A tyrosine near the C-terminus of the chaperone NapD from Aggregatibacter actinomycetemcomitans lay against two helices of a 90-residue minibinder, in a site formed by a β-sheet face and neighbouring acidic residues. Every structure, and every gain, loss or lack of effect described here, was computed rather than measured.

Target sequence: MNKTDILTMEDAKDWHIVGLVVQGKPQKIPVIRTALLAIPHTEIPTFDENIGKIVAVMQSHDPHVLLKNMESVKEIDGVITVSLIYHQQDEQPE

Starting binder sequence: SRKSSAEYVSAFATLLEVFYRRQAELRALGPDAQIDAIVAIAKEVMGEEDPEFEREIRSYLQRRKRRGVPSSRYPALAYLVVVRWVARRQ

Predicted structure:
């Protein structure tokens, strides 16, 4: 098996995903985008500087890493709010 | 036809919200009916008329169905296809 595109995160047994809307100061959107894209397995499908909004998708094999990564977004300079608008619910009993 | 960046933000946020709000409803469908519903939602919300858009989502989900991937993953998987679709066209 060569090193092509065989392993994608969404094909893994342990897969967790969230969708976020990040509101930030419009002039800070470039800095916020750079910081978001430095987080592993984070993509930005779309953003708009003028309204100060970024749609971000984060994935992880580990839900605790995903939570930590999500919480770190709040610390980025210029971020006003982080809204969780999607997560895939695991099959987890109480 | 062509969306502003603000309109794309709205469309992607709406798609996530619709998939999240309707997760239990979608899971109650059989896998084929779930794929049909997901494709219909994605087309409507994104306003995408390119038939390749639908084919990419359907093909991606059908492959996962054949591999036994739980249908509970289908909305999130479809969303990733849409993300990558739009990225390729920017």

The first candidate carried L16M in binder helix 1, where leucine had rested on target G19, I85 and Y86. The change was expected to help and was kept. Methionine met the same residues, and its flexible, unbranched chain may have fitted the surface over the glycine more closely.

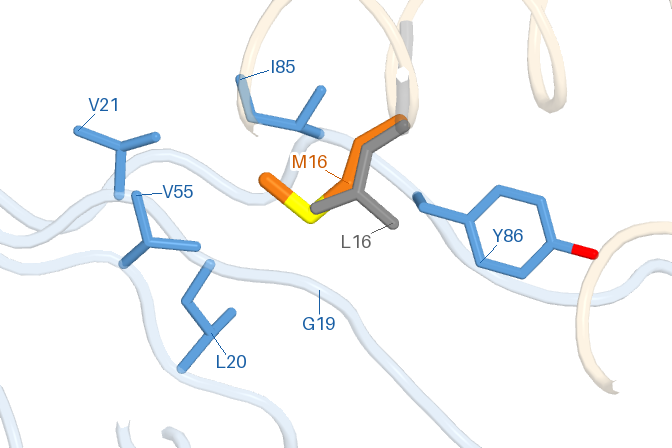
L16M is shown with the old side chain in gray, the new one in orange, and target residues including G19, I85 and Y86 in blue. Only one of the repeated predictions is pictured each time, with dashes for its possible hydrogen bonds; the description keeps to bonds found in a majority of the models.

In helix 4, A76G removed a methyl group from a residue touching target W15, I17 and Y86. By the model, this candidate was more likely to bind, making L16M/A76G the best design so far. Glycine traded that packing for a backbone hydrogen bond to target Y86, perhaps because the helix could approach more closely.

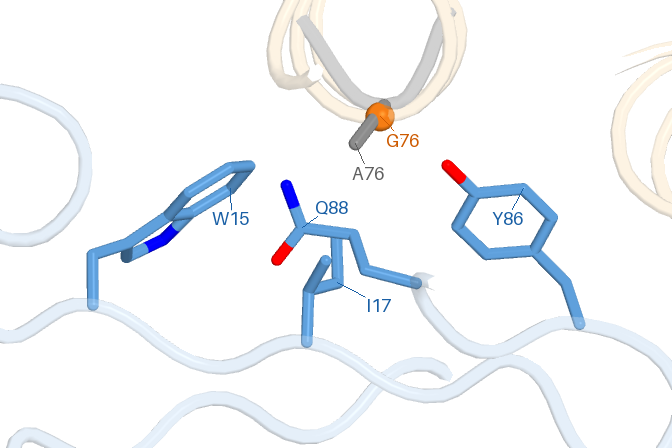
A76G is shown with target W15, I17, Y86 and Q88.

F12W enlarged a helix 1 ring that lay over target P45, T46 and V55. It was expected to hurt and was dropped. Tryptophan kept those partners, but binder R27 lost its hydrogen bond to the target Q89 backbone, suggesting that the extra bulk shifted the helix.

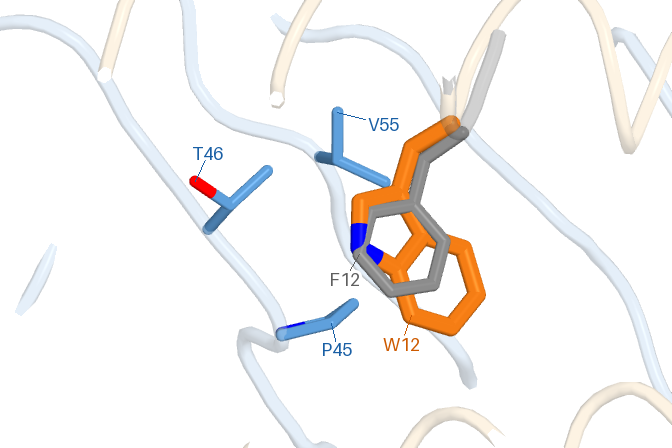
F12W is shown beside target P45, T46 and V55.

R84T replaced a helix 4 arginine that formed salt bridges with target E10 and E43. The model made this candidate less likely to bind, so arginine stayed. Threonine found no lasting partner, while binder R64 paired with target E10. Poorer charge pairing may have contributed, though it need not have been the whole cause.

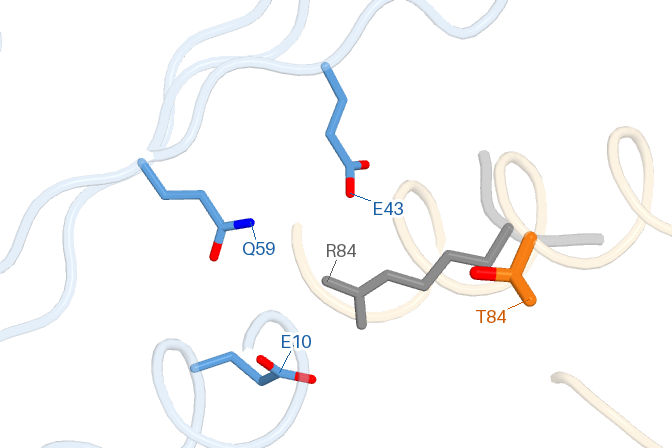
R84T is shown near target E10, E43 and Q59.

One turn away, L80R put a charge where leucine had contacted target E10, I17 and Q59. The change was expected to hurt and was set aside. Arginine still reached I17 and Q59 and bridged to target E10 and E43, while E10 gained binder R64 as a partner and lost R84. The added charge probably competed for an acid that was already paired.

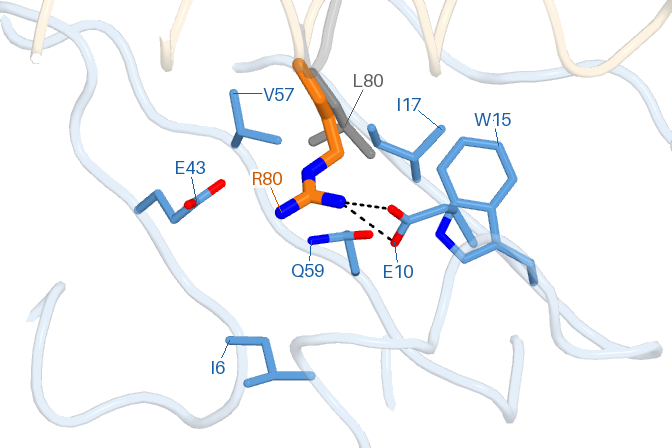
L80R is shown with target E10, I17, E43 and Q59.

V9L lengthened a helix 1 side chain nestled among target T46, F47, K53 and V55. Binding became less likely in the model, and valine was retained. Leucine touched target D48, K53 and V55 but left T46 and F47, apparently being too long to settle in the same place.

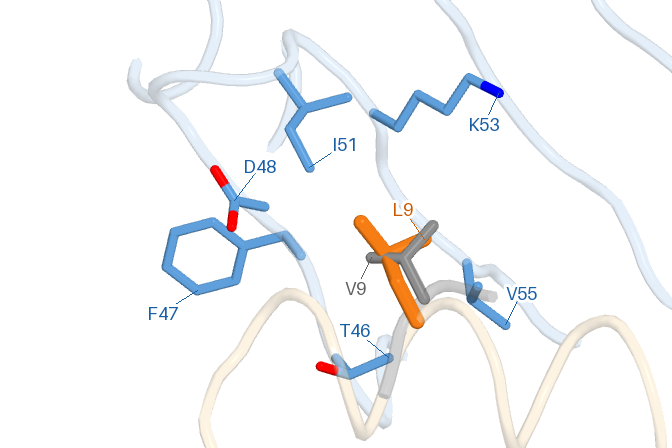
V9L is shown among target T46, F47, D48, K53 and V55.

R84V revisited the arginine paired with target E10 and E43. It was expected to make little difference and was not adopted. Valine only grazed target K3 and I6. Binder Y60 and R64 gained contacts with target E10, and R64 with D11, as binder L80 lost touch with E10. These shifts may have compensated, and the missing salt bridges alone could not explain the threonine result.

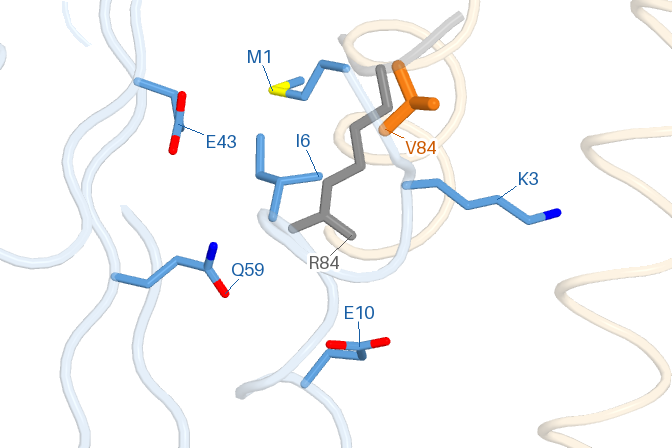
R84V is shown with target K3, I6, E10 and E43.

V83I added a carbon to the helix 4 valine resting on target P45. By the model, the candidate was about as likely to bind as the best design so far, which remained in place. Isoleucine also reached target V57, with no evident benefit.

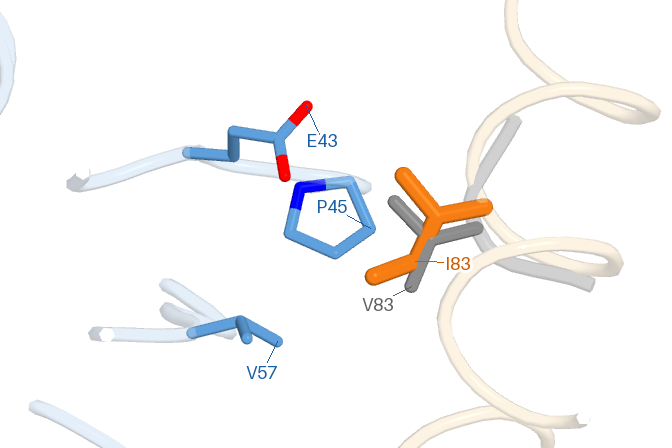
V83I is shown beside target E43, P45 and V57.

V83L placed a differently branched side chain at the same contact with target P45. This was expected neither to help nor to hurt, and valine stayed. Leucine spanned target E43, P45 and V57, suggesting room for aliphatic residues of moderate size.

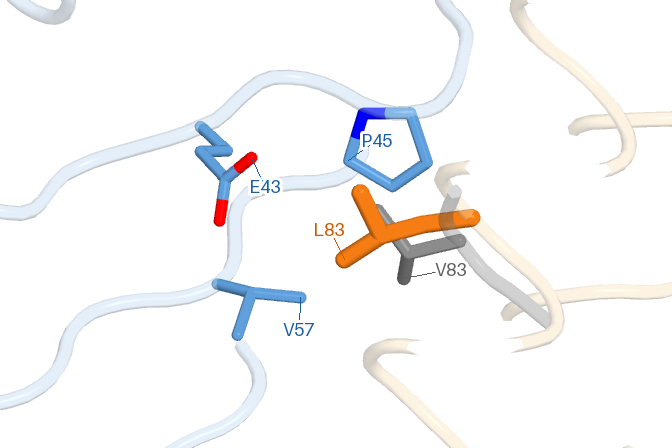
V83L is shown with target E43, P45 and V57.

F19Y added a hydroxyl to a helix 1 ring leaning on target Y86. The modelled likelihood of binding was essentially unchanged, and the change was not kept. Tyrosine preserved the contact, and its hydroxyl apparently found no useful partner.

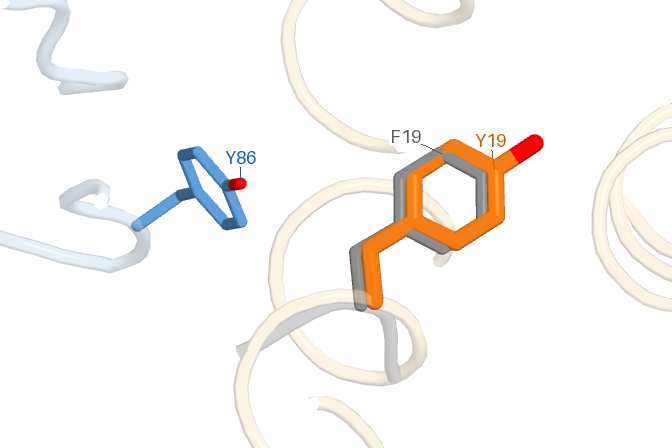
F19Y is shown next to target Y86.

L80K exchanged the leucine lying against target E10, I17 and Q59 for lysine. This candidate was less likely to bind, by the model, and was discarded. Lysine kept those contacts and added a salt bridge to E10 and a hydrogen bond to Q59, while binder Y20 lost contact with target Q89. As with arginine, the cost of partly burying a charge may have outweighed the new polar bonds.

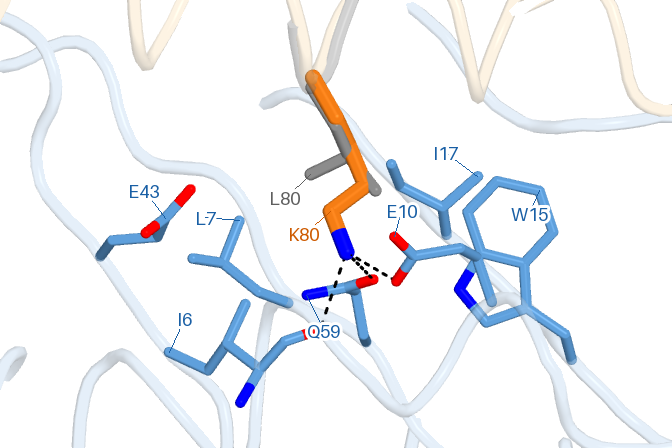
L80K is shown with target E10, I17 and Q59.

Q23R altered a helix 1 glutamine that lay along target Y86, Q88 and Q89 and hydrogen-bonded to the backbone of H87 and Q89. No appreciable effect was expected, so glutamine remained. Arginine held no consistent contact, but binder R73 gained a salt bridge to target D90 and binder G76 a backbone hydrogen bond to target Q88, possibly offsetting the losses.

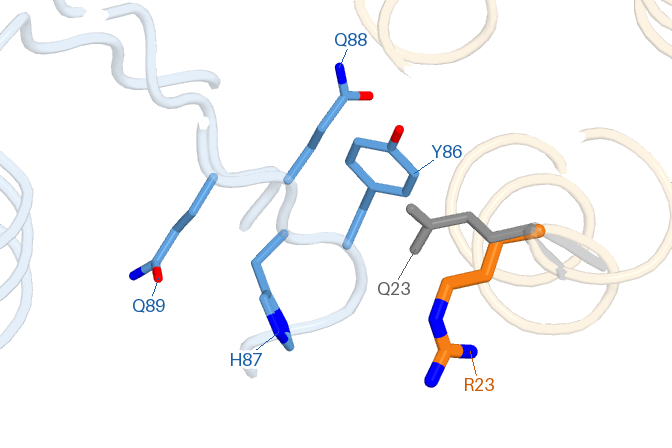
Q23R is shown alongside target Y86, H87, Q88 and Q89.

M16Y introduced a ring where methionine covered target G19, I85 and Y86. The model made this candidate far less likely to bind, and methionine was retained. Tyrosine met target I85, Y86 and H87 but no longer G19. Binder V9 also lost target T46 and F47, and binder F19 lost Y86, suggesting that the rigid ring displaced much of helix 1.

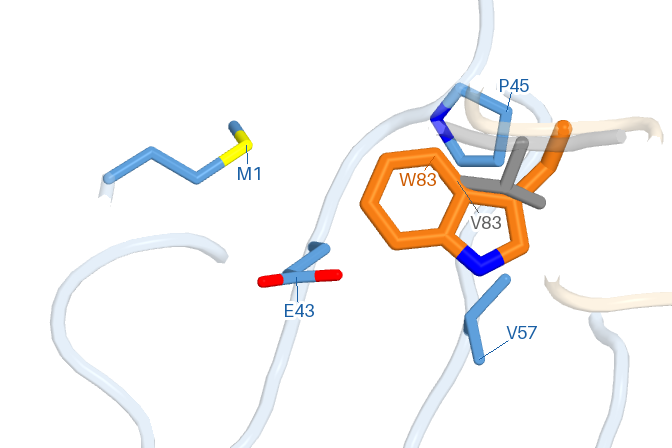
V83W is shown with target E43, P45 and V57.



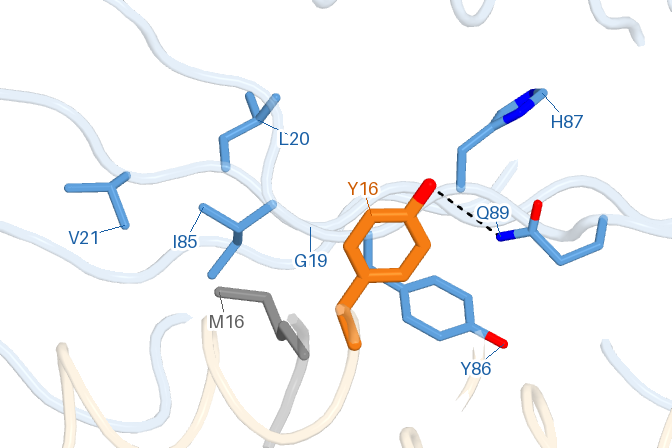
M16Y is shown with target G19, I85, Y86 and H87.

The candidate immediately preceding M16Y, V83W, put a large aromatic group in place of the valine touching target P45. It was expected to hurt and was not carried forward. Tryptophan reached target E43, P45 and V57, as leucine had, but contacts shifted elsewhere and binder R27 lost its hydrogen bond to target Q89. The ring probably exceeded the available room.

Q23L removed the amide from the glutamine that bonded to the target H87 and Q89 backbone and touched Y86, Q88 and Q89. The change was expected to hurt and was left out. Leucine only brushed target Y86 and H87, and binder Y20 lost its hydrogen bond to H87 and its contact with Q89. Unlike arginine, it brought no compensating contacts, which may explain the difference.

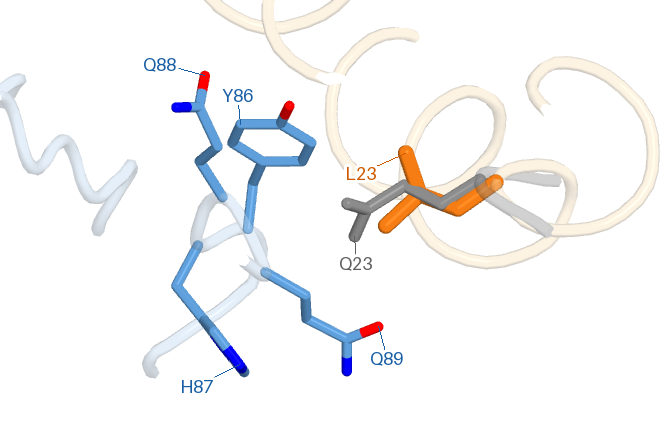
Q23L is shown beside target Y86, H87, Q88 and Q89.

Y79L shortened a helix 4 side chain that sat against target V57. By the model, this candidate was more likely to bind and became the best design so far. Leucine contacted target Y86 instead. Binder M16, V83 and V86 gained target V55, E43 and P45, respectively, although binder F12 lost target T46. Removing the ring may have let both helices settle against the sheet.

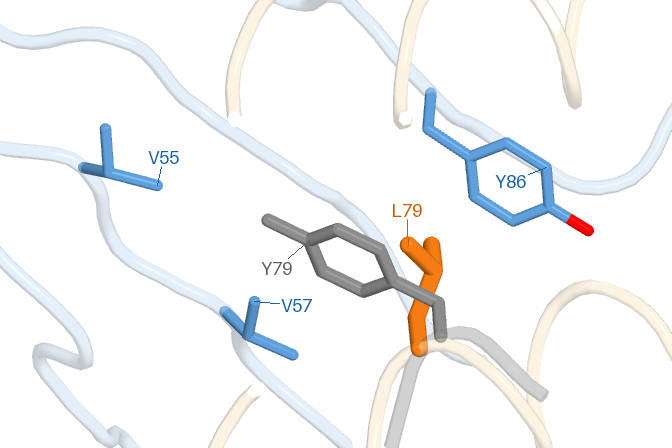
Y79L is shown with target V55, V57 and Y86.

The best design overall, L16M/A76G/Y79L, had a confidently predicted interface and was far more likely to bind than the starting design, by the model.

Final binder sequence: SRKSSAEYVSAFATLMEVFYRRQAELRALGPDAQIDAIVAIAKEVMGEEDPEFEREIRSYLQRRKRRGVPSSRYPGLALLVVVRWVARRQ

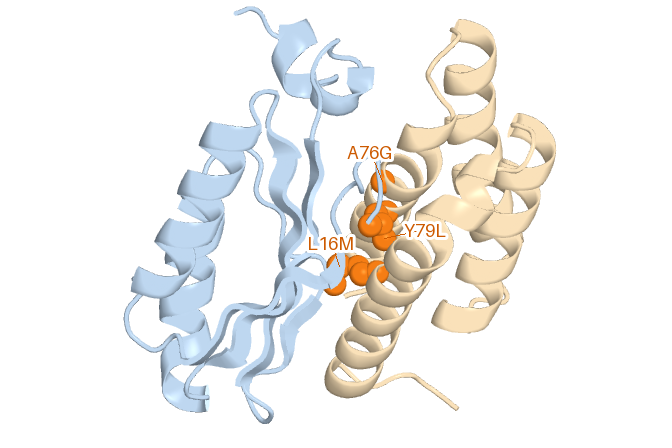
The final complex is shown with the target in pale blue, the binder in pale orange and the side chains that differ from the start as orange spheres.

The predictions favored close, largely nonpolar packing on the NapD sheet and around its Y86. In binder helix 1, this meant compact valine at 9, phenylalanine at 12, flexible methionine at 16 and an aromatic ring at 19, with Y20 and Q23 hydrogen-bonding to the target's C-terminal segment. In helix 4, they favored glycine at 76, leucine at 79 and 80, and a modest aliphatic residue at 83. Binder R64, R67 and R84 paired with the acidic patch of target E10, D11 and E43, although position 84 tolerated valine while disfavoring threonine. The predictions weighed against extra bulk at binder positions 9 and 12, tryptophan at 83, positive charge at 80, leucine at 23 and, most strongly, tyrosine at 16.